The target is the NadR/Ttd14 AAA domain-containing protein from Eubacteriales.

Target sequence: MILALQGGMAVGKTTAARYVARHAPEVTVFFENNDEVIAQMRRRGLVKTHYPDYLEIQRLWLDHAVRRYQAAAACPHALLDYGPEEILFYTLHYPASAGHPDWDVAGPLARELEAARQCMPRRILFLDAADPQLRRRKEGDAARDRGFFDHTLTHLLPAKRAWFAALDRVDWLDTTALSPDQTGAAVLAWVQGCLAAEE

Starting minibinder sequence: SADDEDEAMLRALRENIPTLSRSQAERLARGLETGKPVVLRNRGPRSAFALKLYRYIARNHARMSARMKRAMKSVLRAFVRESFS

All structures and effects described here are computed from models of the interface, and none is measured by experiment.

## Candidate 1: N42->G

N42->G removes the side chain of a binder loop residue that hydrogen bonds to the backbone of target V170. The predicted outcome for engagement of the target is a loss, and the starting design remains the parent sequence. The candidate has no reliable bound structure. Losing the hydrogen bond or loosening the loop may be costly in this sequence background.

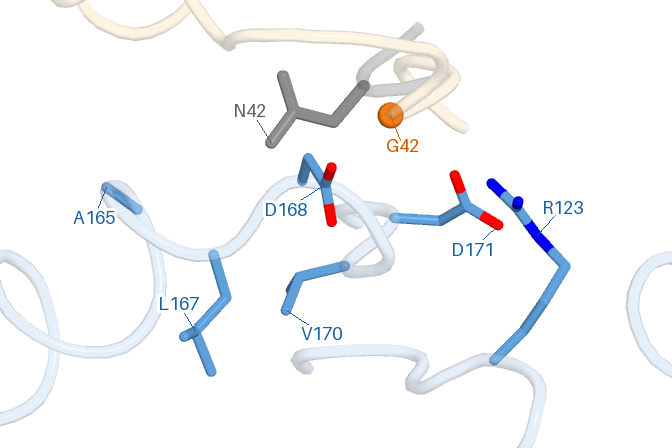
N42->G, with the old side chain in gray, the new residue in orange and target residues, including V170 and D171, in blue. These views use one predicted model apiece and draw its polar contacts as dashes; the description keeps to bonds found in a majority of the models.

## Candidate 2: R55->K

Binder R55, in helix 3, forms a salt bridge with target D128 and rests against target W172. With R55->K, the binder is predicted to hold the target more firmly, and the replacement enters the parent sequence. Lysine keeps both contacts, so they do not explain the gain, although its smaller charged group may fit the site more easily.

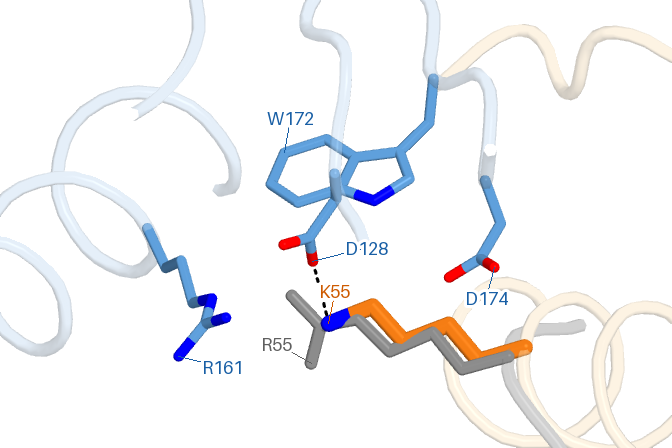
R55->K beside target D128, R161, W172 and D174.

## Candidate 3: R59->N

Binder R59, also in helix 3, forms salt bridges with target D128 and D174 and lies against target A130, D174 and T176. On this prediction, R59->N would make binding much weaker, and it is dropped. The binder can no longer be placed with confidence, probably because short, neutral asparagine cannot replace arginine's pairing with the acidic residues.

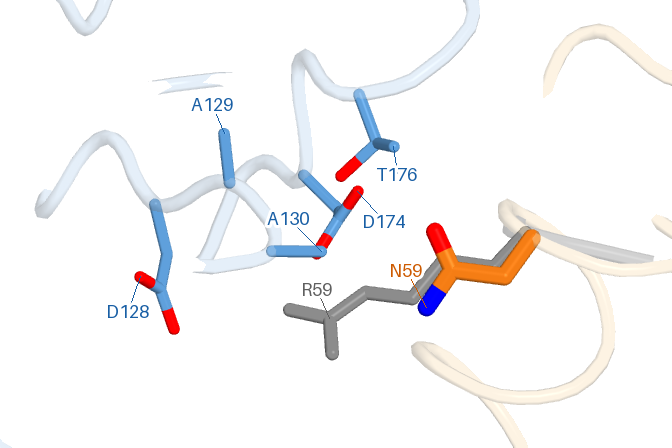
R59->N overlaid on the parent pose, near target D128, A130, D174 and T176.

## Candidate 4: L40->F, R41->P, N42->D

In the binder loop, L40 shares a backbone hydrogen bond with target W172, R41 leans on target D171, and N42 grazes the target around L167 and V170. If L40->F, R41->P and N42->D are made together, predicted binding goes down sharply, so the parent sequence stands. No dependable complex emerges. Proline may distort the backbone pairing and aspartate may repel target D168 and D171, but neither effect is isolated.

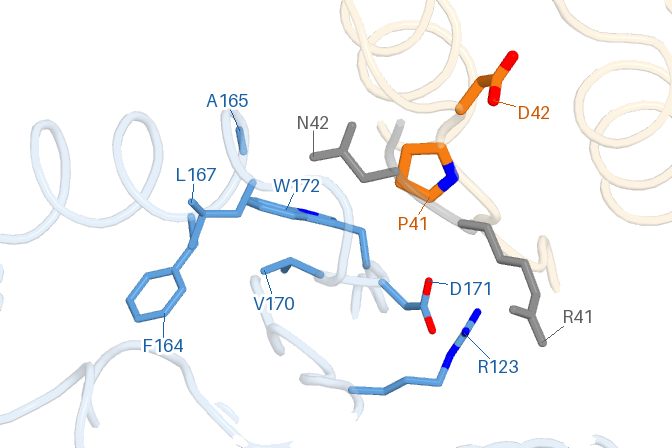
N42->D and R41->P overlaid on the parent pose, near target L167, V170, D171 and W172.

## Candidate 5: H61->Y

Binder H61 lies in helix 3 and has no persistent contact with the target. In comparison to the parent sequence, the binder carrying H61->Y shows a gain in predicted affinity, and the replacement is retained. Tyrosine makes no lasting contact either, and binder R41 stops leaning on target D171. The contacts do not account for the gain, which may arise within the binder's own fold.

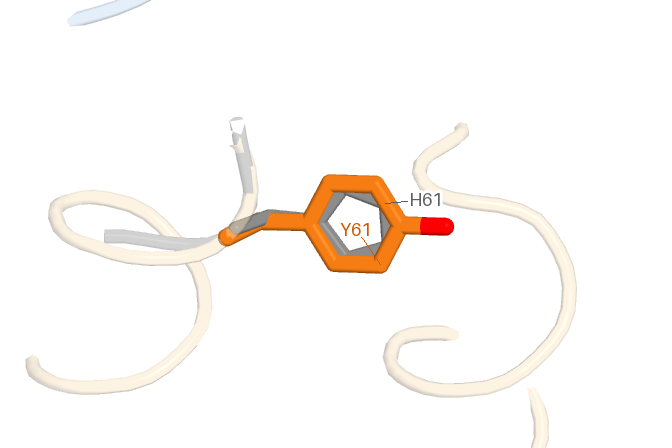
H61->Y, with no target residue close enough to draw.

## Candidate 6: L40->K

L40->K puts a charge on the binder loop residue whose backbone pairs with that of target W172. The computed outcome for engagement of the target is a large loss, and leucine stays. The model finds no convincing binding arrangement. Lysine could form the same backbone bond, which suggests that the leucine side chain matters, perhaps by holding the loop in shape.

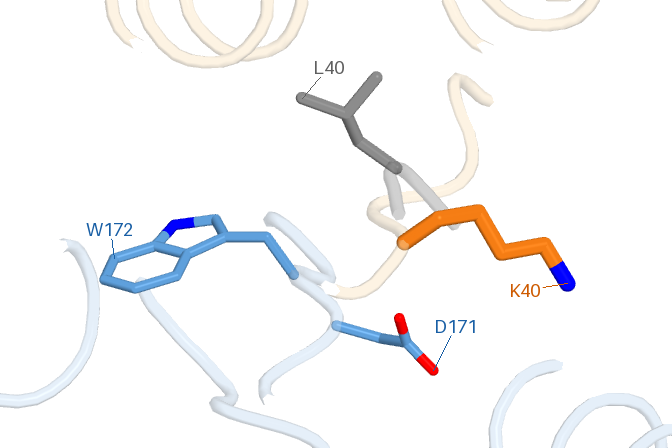
L40->K overlaid on the parent pose, beside target D171 and W172.

## Candidate 7: P37->D, P45->V, K55->W

Binder loop residue P37 rests on target L178. In helix 3, binder P45 meets target A166, and binder K55 pairs with target D128 while touching target W172. With P37->D, P45->V and K55->W, the binder is expected to hold the target far less firmly, and none is kept. Its placement becomes uncertain. Tryptophan cannot form the salt bridge, but losing either rigid proline could also contribute.

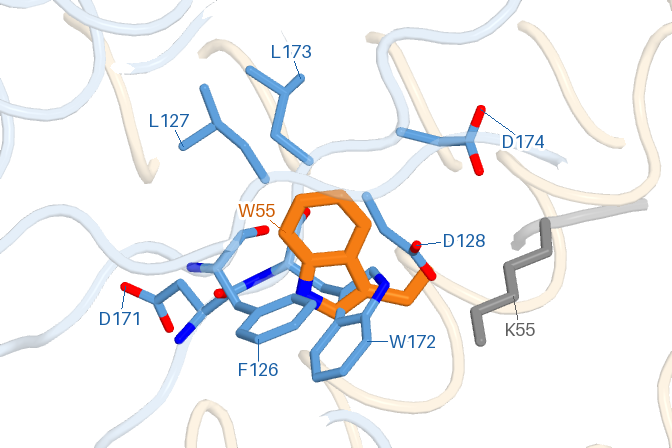
K55->W overlaid on the parent pose, near target D128, W172 and D174.

## Candidate 8: N42->G

Binder N42 now touches target A165, hydrogen bonds to the backbones of target A165 and L167, and pairs through its own backbone with target V170. On this prediction, N42->G would make binding stronger, and it joins the parent sequence.

Glycine keeps the V170 pairing and adds a backbone hydrogen bond to target D171, while binder V39 loses its contact with D171. Glycine's flexibility may let the loop settle against the target. The same replacement was unfavorable before R55->K and H61->Y were present, so its effect appears to depend on the rest of the binder.

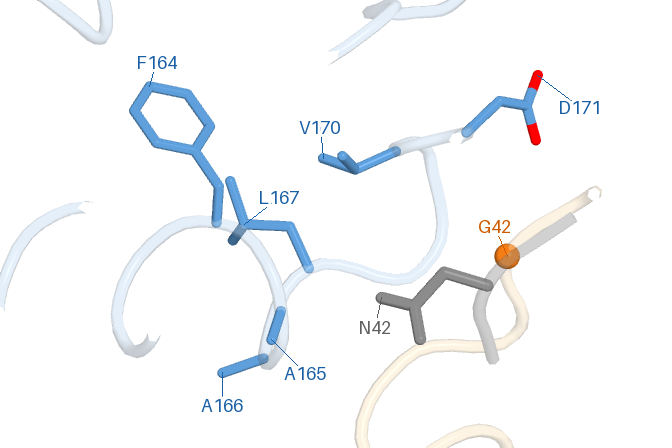
N42->G beside target A165, L167, V170 and D171.

## Candidate 9: V38->D

Binder loop residue V38 only brushes target W172 and L173. If V38->D is made, modelled binding goes down steeply, and valine is retained. No well-defined complex results. Such light contacts hardly explain the loss; a charge here may instead disturb the loop that presents binder V39 and L40.

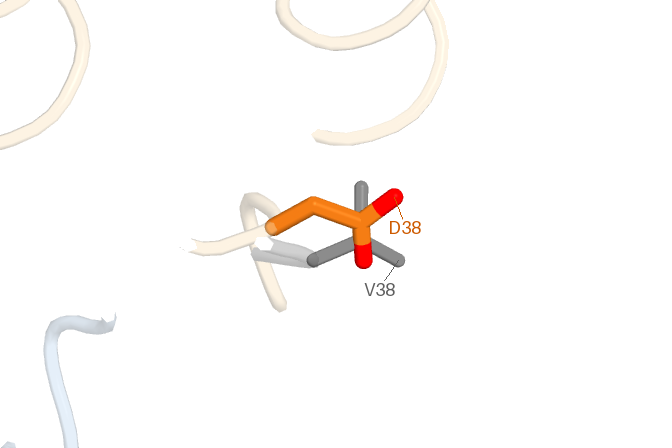
V38->D overlaid on the parent pose, with no target residue near enough to show.

## Candidate 10: K55->S

Binder K55 forms a salt bridge with target D128, touches target W172 and sits near the like charge of target R161. Relative to the parent sequence, the binder carrying K55->S shows a large loss of predicted affinity and is set aside. Its bound position is unresolved. Serine lacks the reach and charge that lysine and arginine share, which points to a need for the D128 salt bridge.

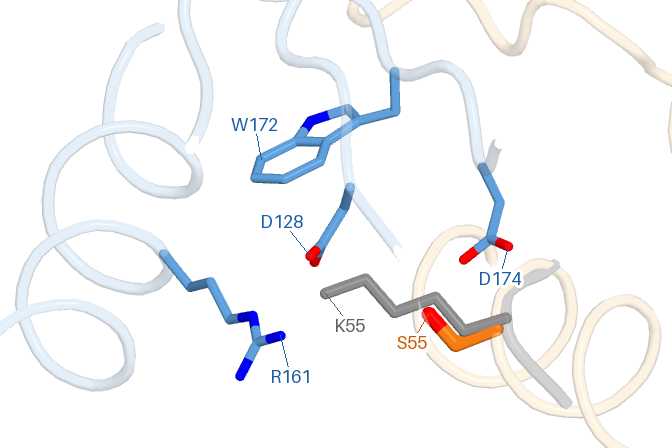
K55->S overlaid on the parent pose, near target D128, R161, W172 and D174.

## Candidate 11: D4->E

D4->E lengthens an acidic side chain in binder helix 1 that has no stable target contact. The predicted outcome for engagement of the target is essentially no change, and the parent sequence stands. Glutamate likewise stays off the target and preserves the charge, which probably explains the tolerance.

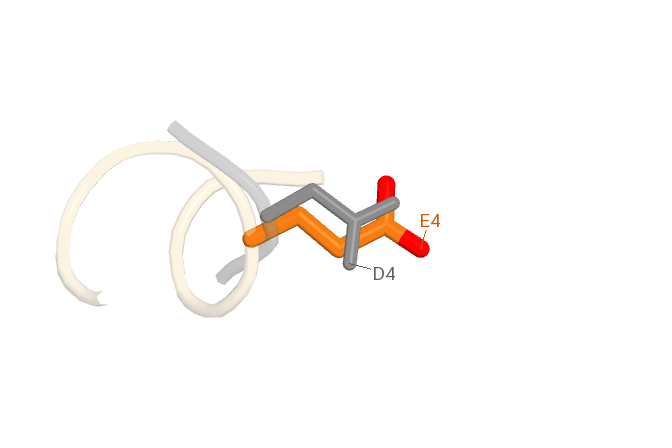
D4->E, with no target residue in drawing range.

## Candidate 12: I17->V, Y54->H, K73->R

Binder Y54, in helix 3, lies across target W172, L173 and D174 and hydrogen bonds to the backbones of W172 and D174. Binder I17 (helix 1) and K73 (helix 4) make no sustained target contact. With I17->V, Y54->H and K73->R, the binder is predicted to hold the target about as firmly, and the set is not adopted.

Histidine keeps the packing and the D174 bond but not the W172 bond, and binder R59 loses its salt bridge to target D128. The other new residues remain off the interface. A smaller polar ring seems able to do much of tyrosine's work, although the accompanying replacements could mask a cost.

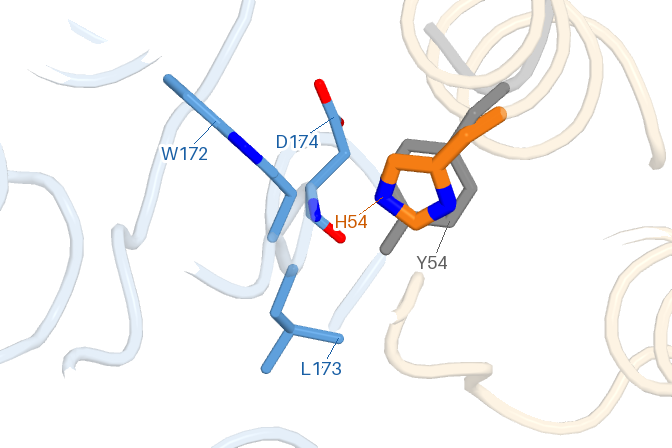
Y54->H against target W172, L173 and D174.

## Candidate 13: V39->M

Binder loop residue V39 sits in a hydrophobic patch formed by target L125, L173 and W190. On this prediction, V39->M would make binding much weaker, so valine stays. Methionine still reaches L173 and W190 but loses L125. Its long, flexible chain probably fits the patch less well than compact, branched valine.

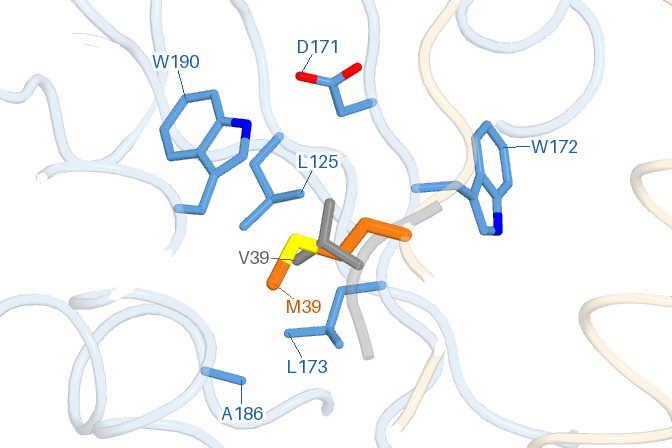
V39->M among target L125, L173, A186 and W190.

## Candidate 14: D3->E, K73->A, S83->N

Binder D3 lies in helix 1, and K73 and S83 in helix 4, all without consistent target contact. If D3->E, K73->A and S83->N are made together, predicted binding goes up, and all three pass into the parent sequence. The new residues also stay clear of the target, so contacts offer no explanation, and no single replacement can be credited.

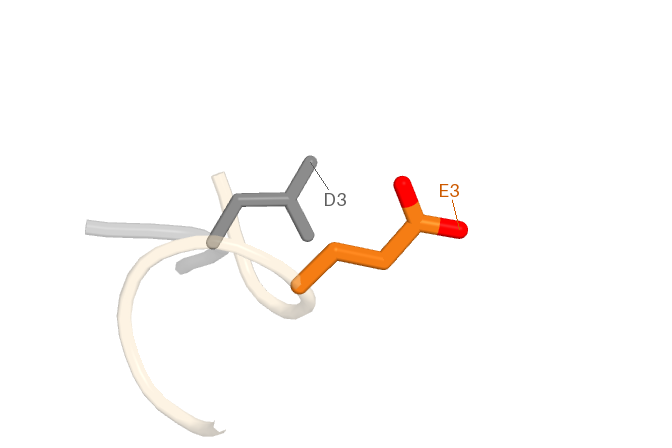
D3->E, with no target residue close enough to appear.

## Candidate 15: L20->I, V39->I, K55->E

Binder L20 occupies a loop off the interface, binder V39 contacts target L125, L173 and W190, and binder K55 pairs with target D128 near target R161. Compared with the parent sequence, the binder carrying L20->I, V39->I and K55->E shows a large loss of computed affinity and is discarded. No trustworthy bound structure is obtained. Repulsion between glutamate and D128 is a likely cause, though the added bulk at position 39 may contribute.

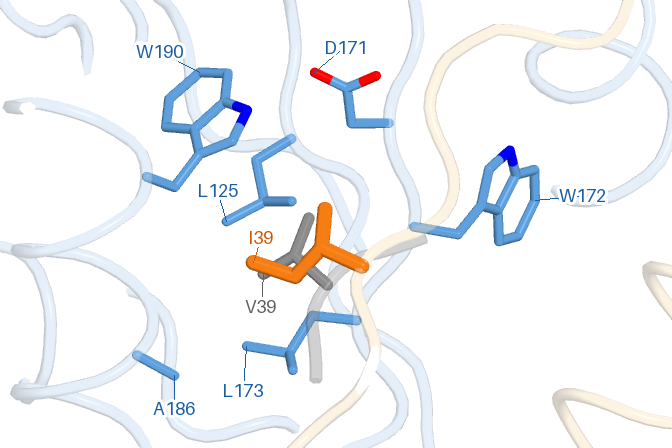
V39->I among target L125, L173 and W190.

## Candidate 16: L20->I

Here L20->I is made alone, at the binder loop position that lacks a lasting target contact. The expected outcome for engagement of the target is little or no change, and leucine is kept. Isoleucine gains no contact, which suggests that the preceding loss stems from position 39, position 55 or both.

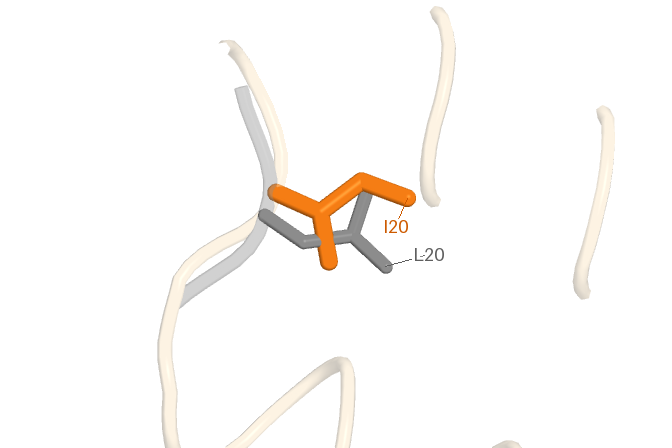
L20->I, with no target residue near enough to draw.

## Candidate 17: D4->E, A48->G, A78->R

Binder D4, A48 and A78 lie in helices 1, 3 and 4, respectively, and none persistently touches the target. With D4->E, A48->G and A78->R, the modelled binder holds the target about as firmly, and the parent sequence is unchanged. The new residues form no steady contacts, consistent with tolerant positions.

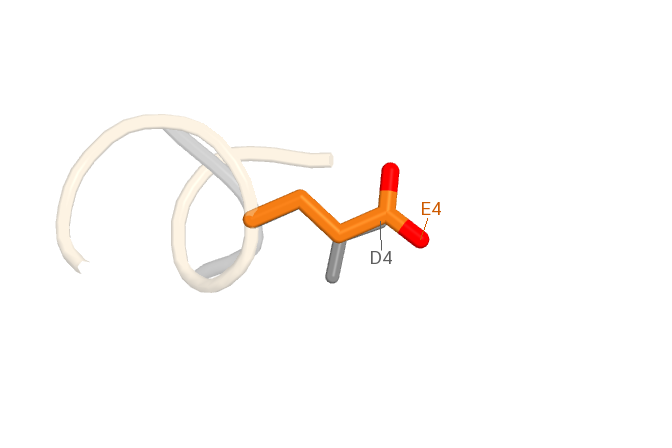
D4->E, shown without target residues because none is close.

## Final design and target preferences

The best design is candidate 14, which carries D3->E, N42->G, R55->K, H61->Y, K73->A and S83->N. Its interface is modelled with confidence, and its predicted binding is far better than that of the starting design.

Final sequence: SAEDEDEAMLRALRENIPTLSRSQAERLARGLETGKPVVLRGRGPRSAFALKLYKYIARNYARMSARMKRAMASVLRAFVRENFS

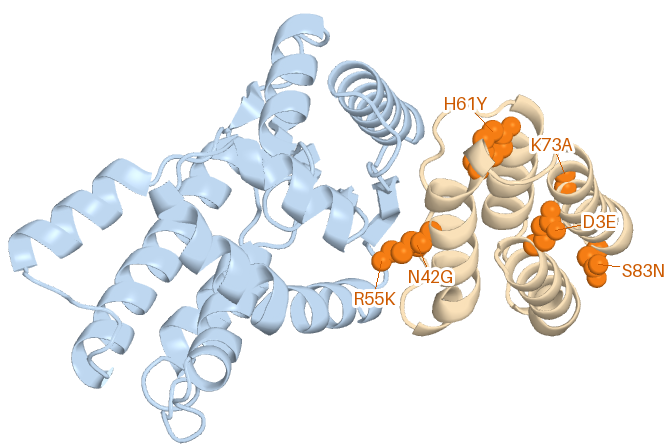
The whole final complex, with the target in pale blue, the binder in pale orange and side chains that differ from the start as orange spheres.

The predictions favor a binder that lays a loop along the target strand from V170 to D174. Binder L40 and G42 pair through their backbones with target W172 and V170, and binder R41 forms a salt bridge with target D171. Compact valine at binder position 39 suits the patch of target L125, L173 and W190, while binder P37 and P45 cover target L178 and A166. Nonpolar side chains are preferred at binder positions 38 and 40, and glycine at 42 helps only in the later background.

From binder helix 3, the predictions favor long, positive side chains: lysine at 55 for target D128, and arginine at 59 for target D128 and D174. A polar aromatic ring at binder position 54 packs along the target strand and bonds to its backbone, flanked by binder L51 on target W172 and binder A58 on target D174.

The models disfavor short, neutral residues at binder positions 55 and 59, methionine at 39, aspartate at 38 and lysine at 40. Positions away from the interface generally tolerate the replacements tried, and some bring predicted gains that direct contacts do not explain.